# Shaping an antibody interface against a Bacillus cereus acyl carrier protein

The starting design is an antibody Fv that sits against a largely helical, acidic face of acyl carrier protein from Bacillus cereus.

Target sequence: MADVLERVTKIIVDRLGVEETEVVPAASFKEDLGADSLDVVELVMQLEDEFEMEISDEDAEKIATVGDAVTYIESHL

Starting design: VH: QVQLVQSGAEVKKPGASVKVSCKAFGYNFRRFVIHWVRQAPGQGLEWVGWIVIRIAMTNYAQKFQGRVTMTRDTSISTAYMELSRLRSDDTAVYYCARHYSSPKGLDIWGQGTMVTVSS VL: DIQMTQSPSSVSASVGDRVTIACRASESIRKLLNWYQQRPGKAPQLLIYAASNLQSGVPSRFSGSGSGTDFTLTINSLQPEDFATYYCQQSRSSPFTFGGGTKLEIK

Modelled complex:
């Protein structure tokens, strides 16, 4: 749990160029962290690489917050 | 060696179409985005659009919307840009460039393809 | 669309000089600003990404700074091979717009 959030946070900071303190579970990628659709696609692809999993396009569309991403990854480990 | 190799120069008449290819070597083509950027003679760089290779999702600059189509063939690690209804102000060098992530920029560029549109 | 304004449009300087090039975004792009060098007749090459990170193989005399809307590229101790045109580009959102360029001439 904490390991997944920490690893996801590093990816989000790397991809979006935001401050680590902005990356909280409730944060929306688009509304709070300023991501556009390309950023979200890139994030999903890097999460797949980091956690060695496949995230369908349908599931990726449901990932709207940092918490959504963490929950998804934890449920598929 | 990581590189992008583009197709050769093209001479076209107004109203025609051109399709430029960009073949990727030395990296996992599916995991990246390809951008297309053009440069008219003596002018600056102008962003045309991108294609996310894995899913073929595209985004184009407004001025090219309806005239540009970006595609790819992952079996040969090649991206394509097609520009239709050419006009003289489309004369430019067209570059493809690789994109991993927003903060990383366009780290590998093709050599460029000159497209000349003249009567 | 985010407009990128680059200044000056050209600069002449001597070997050994310090040169600073400015780039201003029409709205905040945080630190999502890249710098490219284009030598005559060549494709652009990435110099700096995320405002201040040097791309692998780029000499340490190049540096970048800034966040939000105001960014600078600095070349310390200018070398003959640095004559080129320099472009900034925002990578915050599509369209990923470029600045107008700065041509650096070395005397």
């Amino acid at each position: 749990m904490a390991d997944v959030l920490e690893r996801v946070t590093k990816i989000i900071v790397d991809r979006l160029g935001v401050e680590e303190t902005e990356v909280v579970p409730a944060a929306s990628f688009k509304e709070d962290l300023g991501a556009d659709s390309l950023d979200v696609v890139e994030l999903v692809m890097q999460l797949e690489d980091e956690f060695e999993m496949e995230i369908s396009d349908e599931d990726a569309e449901k990932i709207a917050t940092v918490g959504d991403a963490v929950t998804y990854i934890e449920s598929h480990l | 060696q990581v590189q992008l190799v583009q197709s050769g120069a093209e001479v076209k008449k107004p109203g025609a179409s051109v399709k430029v290819s960009c073949k990727a070597f030395g990296y996992n083509f599916r995991r990246f985005v390809i951008h297309w950027v053009r440069q008219a003679p003596g002018q600056g760089l102008e962003w045309v659009g991108w294609i996310v290779i894995r899913i073929a999702m595209t985004n184009y600059a407004q001025k090219f919307q309806g005239r540009v189509t970006m595609t790819r063939d992952t079996s040969i690690s090649t991206a394509y840009m097609e520009l239709s209804r050419l006009r003289s102000d489309d004369t430019a060098v067209y570059y493809c460039a690789r994109h991993y992530s927003s903060p990383k920029g366009l780290d590998i560029w093709g050599q460029g393809t000159m497209v000349t549109v003249s009567s | 669309d985010i407009q990128m304004t680059q200044s000056p449009s050209s600069v002449s300087a001597s070997v050994g000089d310090r040169v600073t090039i400015a780039c201003r975004a029409s709205e905040s792009i945080r630190k999502l600003l890249n710098w490219y060098q284009q030598r005559p007749g060549k494709a652009p090459q990435l110099l700096i990404y995320a405002a201040s990170n040097l791309q692998s193989g780029v000499p340490s005399r190049f540096s970048g700074s800034g966040s939000g809307t105001d960014f600078t590229l600095t070349i310390n101790s200018l070398q003959p091979e640095d004559f080129a045109t320099y472009y900034c580009q925002q990578s915050r959102s599509s369209p990923f717009t470029f600045g107008g360029g700065t041509k650096l001439e070395i005397k």

Residues are numbered sequentially along each chain, and the binder's are labelled heavy or light. Heavy R31 and R54 form salt bridges with target D49 and E48, respectively. Heavy W50 and light F96 rest on target L38, while heavy V52 and M57 meet target M45 and V41. The third heavy loop, CDR-H3, gathers around target R15, and light R30 and R92 hydrogen-bond to the backbone around target G34.

Every structure and outcome here comes from computation, not measurement.

## CDR-H3 and target R15

The first mutant combines S to A at heavy position 101 with R to S at light position 92, and is predicted to bind more weakly than the start. Heavy S101 lies against target R15, and light R92 bonds to the backbone of target G34. The mutant cannot be placed reliably, so its contacts are unknown.

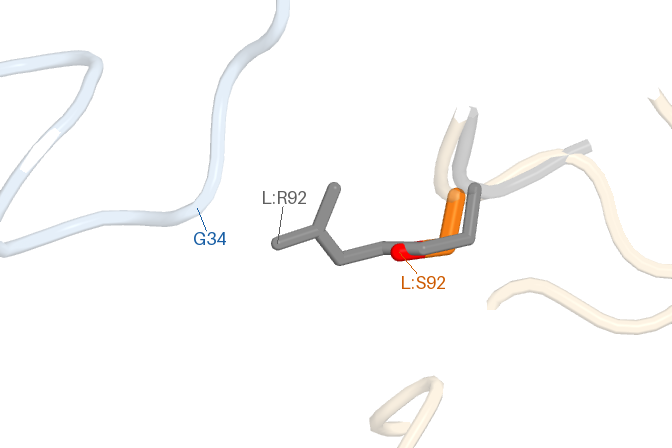
R to S at light position 92 near target G34, with the old side chain gray, the new one orange and the target blue. Only one of the repeated predictions is pictured each time, with dashes for its possible hydrogen bonds; the text goes by what most predictions agree on, which may be fewer bonds.

Changing H to S at heavy position 99 and K to Y at heavy position 104 is computed to be strongly unfavorable. The original histidine only grazes target L38 and E42, and the lysine target D14. Such faint contacts do not explain the loss, and no dependable pose emerges. The start remains the running best.

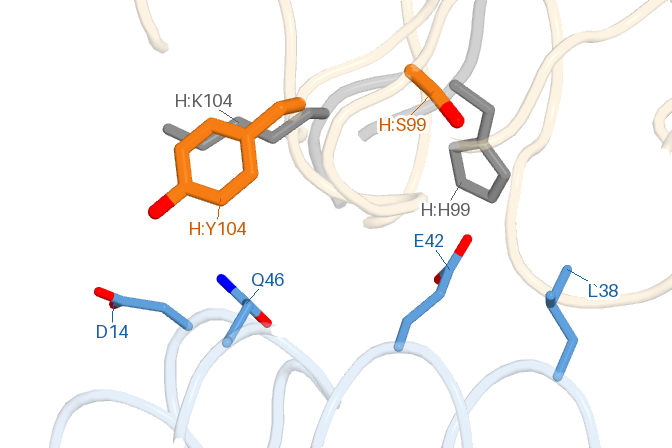
H to S at heavy position 99 and K to Y at heavy position 104, with target D14, L38, E42 and Q46.

With Y to S at heavy position 100 and S to A at heavy position 101, the design is predicted to bind more tightly and becomes the running best. The tyrosine's hydrogen bond to target Q46 goes, but both positions now bond to target R15 through their backbones. Heavy R54 gains a salt bridge to target D57 and light R30 engages target L16 and G17, while some packing against target V41 and M45 is lost. Smaller side chains may let the binder settle differently.

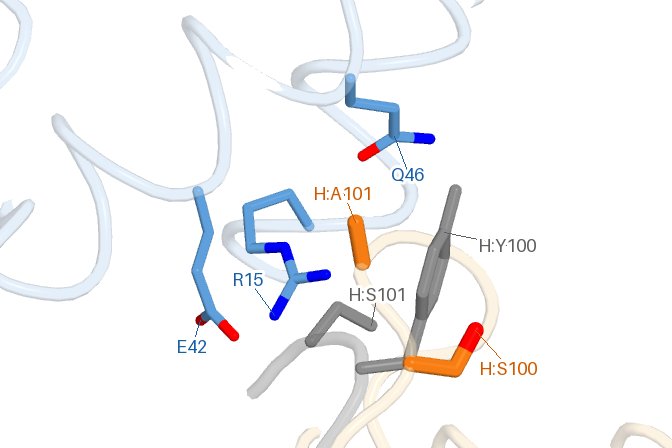
Y to S at heavy position 100 and S to A at heavy position 101, with target R15, E42 and Q46.

## The hydrophobic patch and its neighbors

Pairing V to T at heavy position 52 with R to K at light position 30 gives much weaker predicted binding. In the running best, the valine touches target V41, and the arginine bonds to the backbone of target L16 while lying along G17 and V18. Threonine adds polarity and lysine offers fewer hydrogen bonds, but without a trustworthy pose either explanation is tentative.

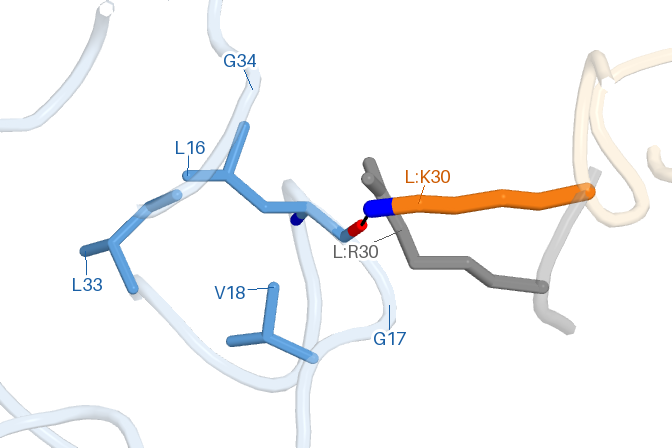
R to K at light position 30, with target L16, G17 and V18.

The next mutant, V to I at heavy position 33 plus V to D at heavy position 52, is computed to be highly unfavorable. Heavy V33 normally sits against target L38 and E42, and heavy V52 against target V41. The new arrangement is uncertain, though aspartate probably suits neither a hydrophobic contact nor its acidic surroundings.

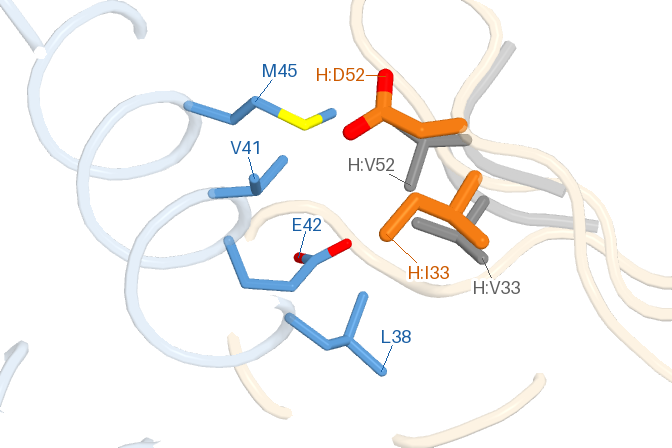
V to I at heavy position 33 and V to D at heavy position 52, with target L38, V41, E42 and M45.

Together, A to S at heavy position 101, K to Y at heavy position 104 and S to N at light position 93 are computed to be unfavorable. The backbone bond from heavy 101 moves from target R15 to Q46. Tyrosine leans on target D14 and R15 but gives up the lysine's salt bridge to target D39, a plausible cost. Light 93 only brushes target D36 either way.

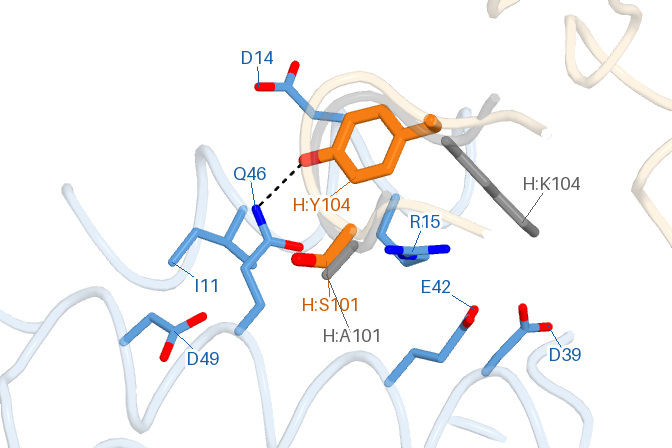
A to S at heavy position 101 and K to Y at heavy position 104, with target D14, R15, D39 and Q46.

A mutant carrying W to R at heavy position 50 and R to H at light position 92 is predicted to bind far more weakly. It removes both an aromatic cover for target L38 and the arginine that bonds to target G34. Either could matter, and its position on the target is unresolved.

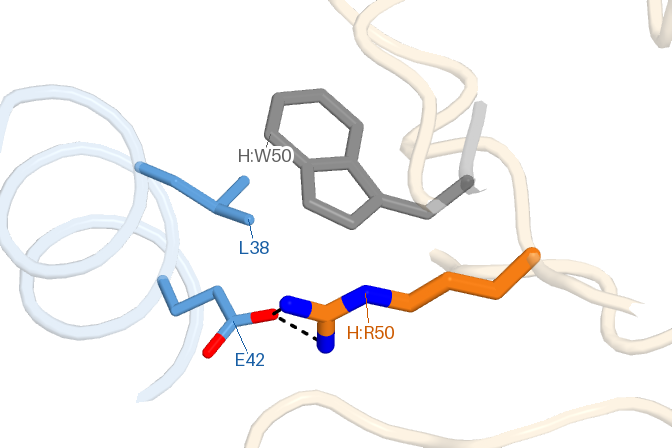
W to R at heavy position 50, with target L38 and E42.

## CDR-L1 and CDR-H3 around target G17 and D39

Weaker binding is predicted for S to V at heavy position 102 with R to L at light position 30. Valine cannot make the serine's hydrogen bond to target Q46. Leucine stays against target G17 but drops the backbone bond to target L16, so both sites lose a polar contact.

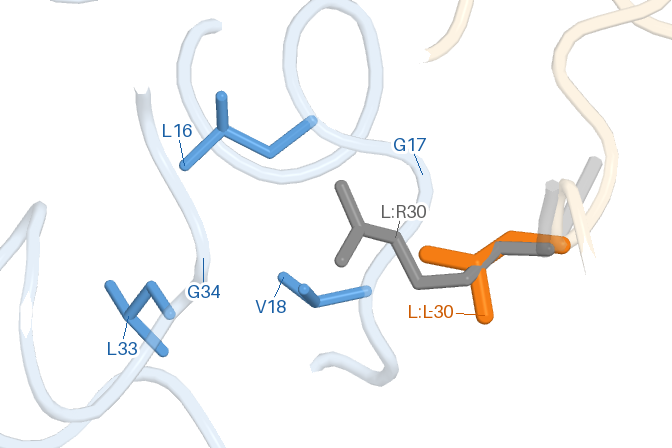
R to L at light position 30, with target L16, G17 and V18.

Combining I to V at heavy position 55, A to G at heavy position 101 and L to R at light position 32 is computed to be unfavorable. Heavy 55 has little contact before or after. Light 32 trades packing against target L16 and G17 for a salt bridge to target D39. However, heavy 101 loses its bond to target R15 and light R30 its hold on target L16 and G17, which may outweigh the new bridge.

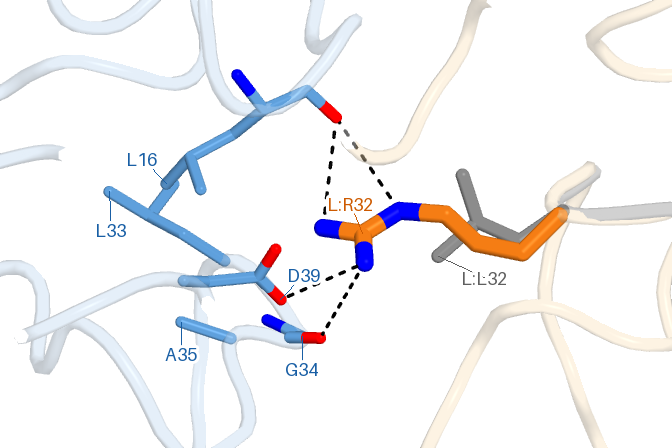
L to R at light position 32 near target L16, G34 and D39, with the old binder laid onto the new pose.

When S to G at heavy position 102 accompanies R to H at light position 30, the mutant is predicted to bind more weakly. The hydrogen bonds to target Q46 and L16 disappear again, although histidine still touches target G17. The light chain gains contacts with target R15, but heavy R31 loses its salt bridge to target D49 and heavy R54 its bond to target I55.

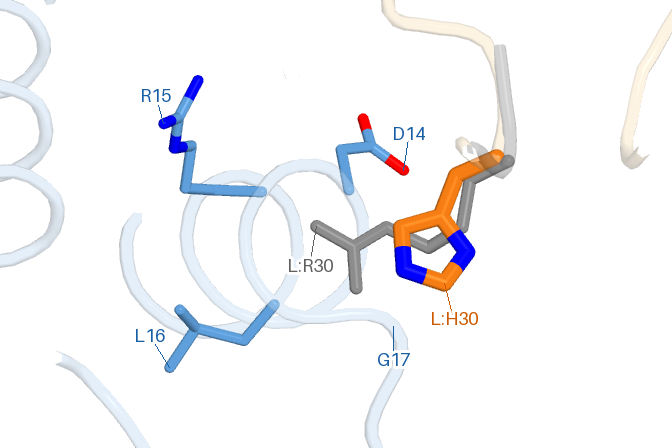
R to H at light position 30 near target R15, L16 and G17, with the old binder laid onto the new pose.

Another mutant brings K to R at heavy position 104, L to F at light position 32 and S to A at light position 91. It is computed to be favorable, and all three mutations enter the running best. Arginine bridges to target D39 and E42, where lysine reached only D39, despite remaining near the positive target R15. Light 32 shifts from target L16 and G17 to R15, while light 91 has no lasting contact in either form. Light R92 also gains a bridge to target D39. Better charge pairing is a likely contributor, though no mutation is isolated.

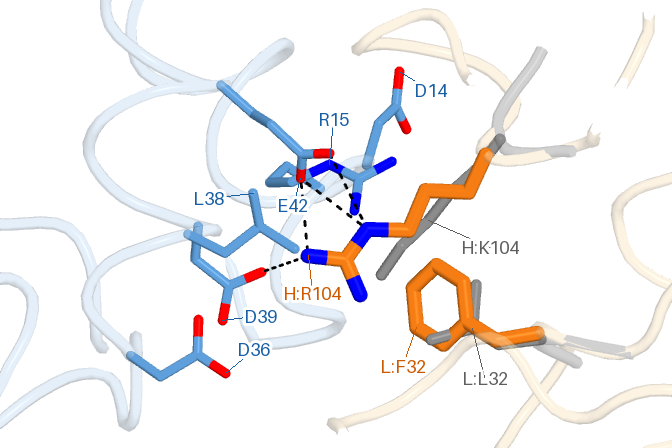
K to R at heavy position 104 and L to F at light position 32 near target R15, D39 and E42, with the old binder laid onto the new pose.

From there, R to E at heavy position 104, R to Y at light position 30 and F to T at light position 32 are computed to be very unfavorable. They replace the residues that bridge to target D39 and E42, bond to G17 and cover R15, respectively. No convincing pose is found, but glutamate would presumably be repelled by those acids.

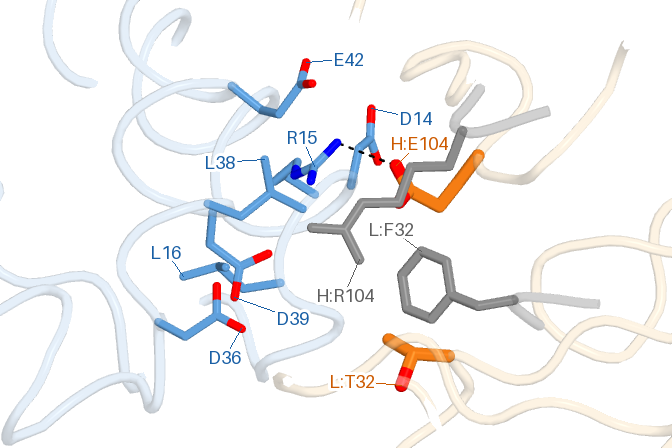
R to E at heavy position 104 and F to T at light position 32, with target R15, D39 and E42.

With R to W at heavy position 104 and F to D at light position 32, predicted binding is far weaker. The mutant's placement is unclear. Tryptophan cannot replace the salt bridges to target D39 and E42, and aspartate swaps the ring against target R15 for another negative charge near an acidic surface, so both may contribute.

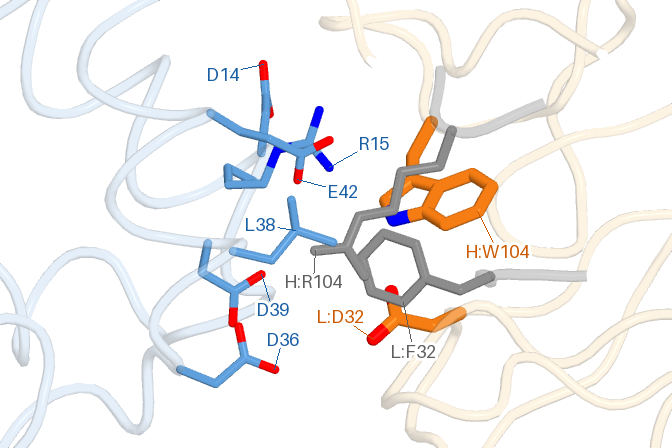
R to W at heavy position 104 and F to D at light position 32, with target R15, D36, D39 and E42.

The pairing of F to Y at heavy position 32 and R to L at light position 30 is predicted to bind more tightly, making it the running best. Heavy 32 makes no stable target contact as either residue. Light 30 gives up a backbone bond to target G17 and now only skims target L16 and G17. These contacts do not explain the gain. The same leucine appeared in an unfavorable mutant earlier, so that result should not be pinned on it alone.

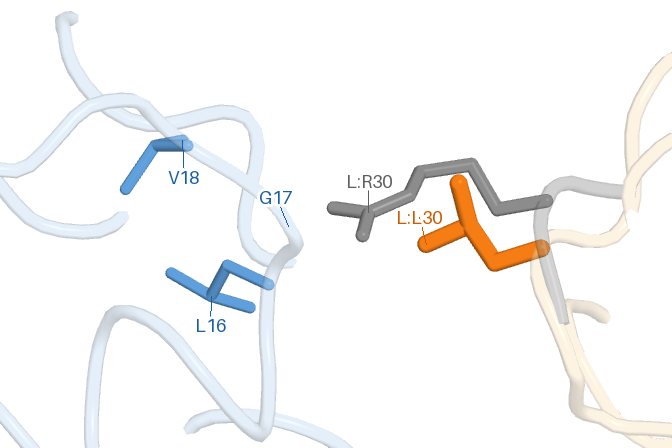
R to L at light position 30, beside target L16, G17 and V18.

Introducing V to D at heavy position 33, R to N at heavy position 104 and R to A at light position 92 is computed to be strongly unfavorable. Both arginines pair with target D39, and the heavy one also engages target E42 and L38. The valine lightly touches those last two residues. There is no reliable pose, but removing positive charges while adding a negative one probably spoils the match.

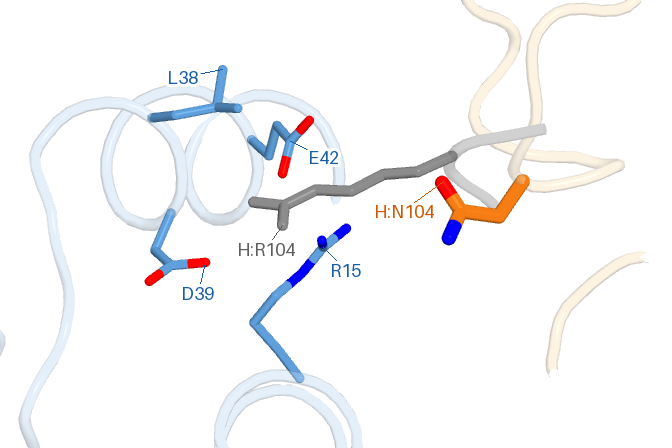
R to N at heavy position 104 near target R15, L38, D39 and E42, with the mutant laid onto the earlier design's pose.

## The whole interface

The overall best is the mutant that added heavy Y32 and light L30. It inherits heavy S100, A101 and R104 and light F32 and A91, and is predicted to bind far more tightly than the start, in a confidently modelled pose.

Final design: VH: QVQLVQSGAEVKKPGASVKVSCKAFGYNFRRYVIHWVRQAPGQGLEWVGWIVIRIAMTNYAQKFQGRVTMTRDTSISTAYMELSRLRSDDTAVYYCARHSASPRGLDIWGQGTMVTVSS VL: DIQMTQSPSSVSASVGDRVTIACRASESILKFLNWYQQRPGKAPQLLIYAASNLQSGVPSRFSGSGSGTDFTLTINSLQPEDFATYYCQQARSSPFTFGGGTKLEIK

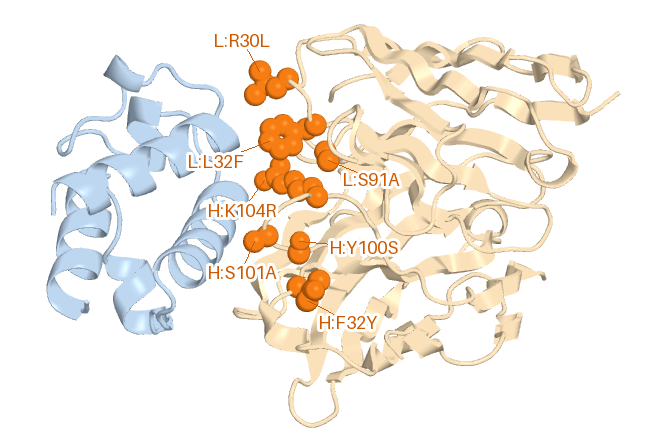
The final complex, with the target pale blue, the binder pale orange and side chains that differ from the start as orange spheres.

## What this target wants

The predictions favor arginines facing the target's acids: heavy R31 at E48 and D49, heavy R54 at E48 and D57, heavy R104 at D39 and E42, and light R92 at D39. They also favor aromatic cover for target L38 from heavy W50 and light F96. Target R15 is met by light F32 and the backbone of a small residue, heavy A101, while heavy S102 sits against target Q46. Light position 30 does not need to be charged.

Because mutations always come in groups, individual preferences remain inferences. Still, the predictions argue against removing positive charge at heavy 104 or light 92, replacing heavy W50 or S102, making heavy 52 polar, or placing acidic side chains against this already acidic face.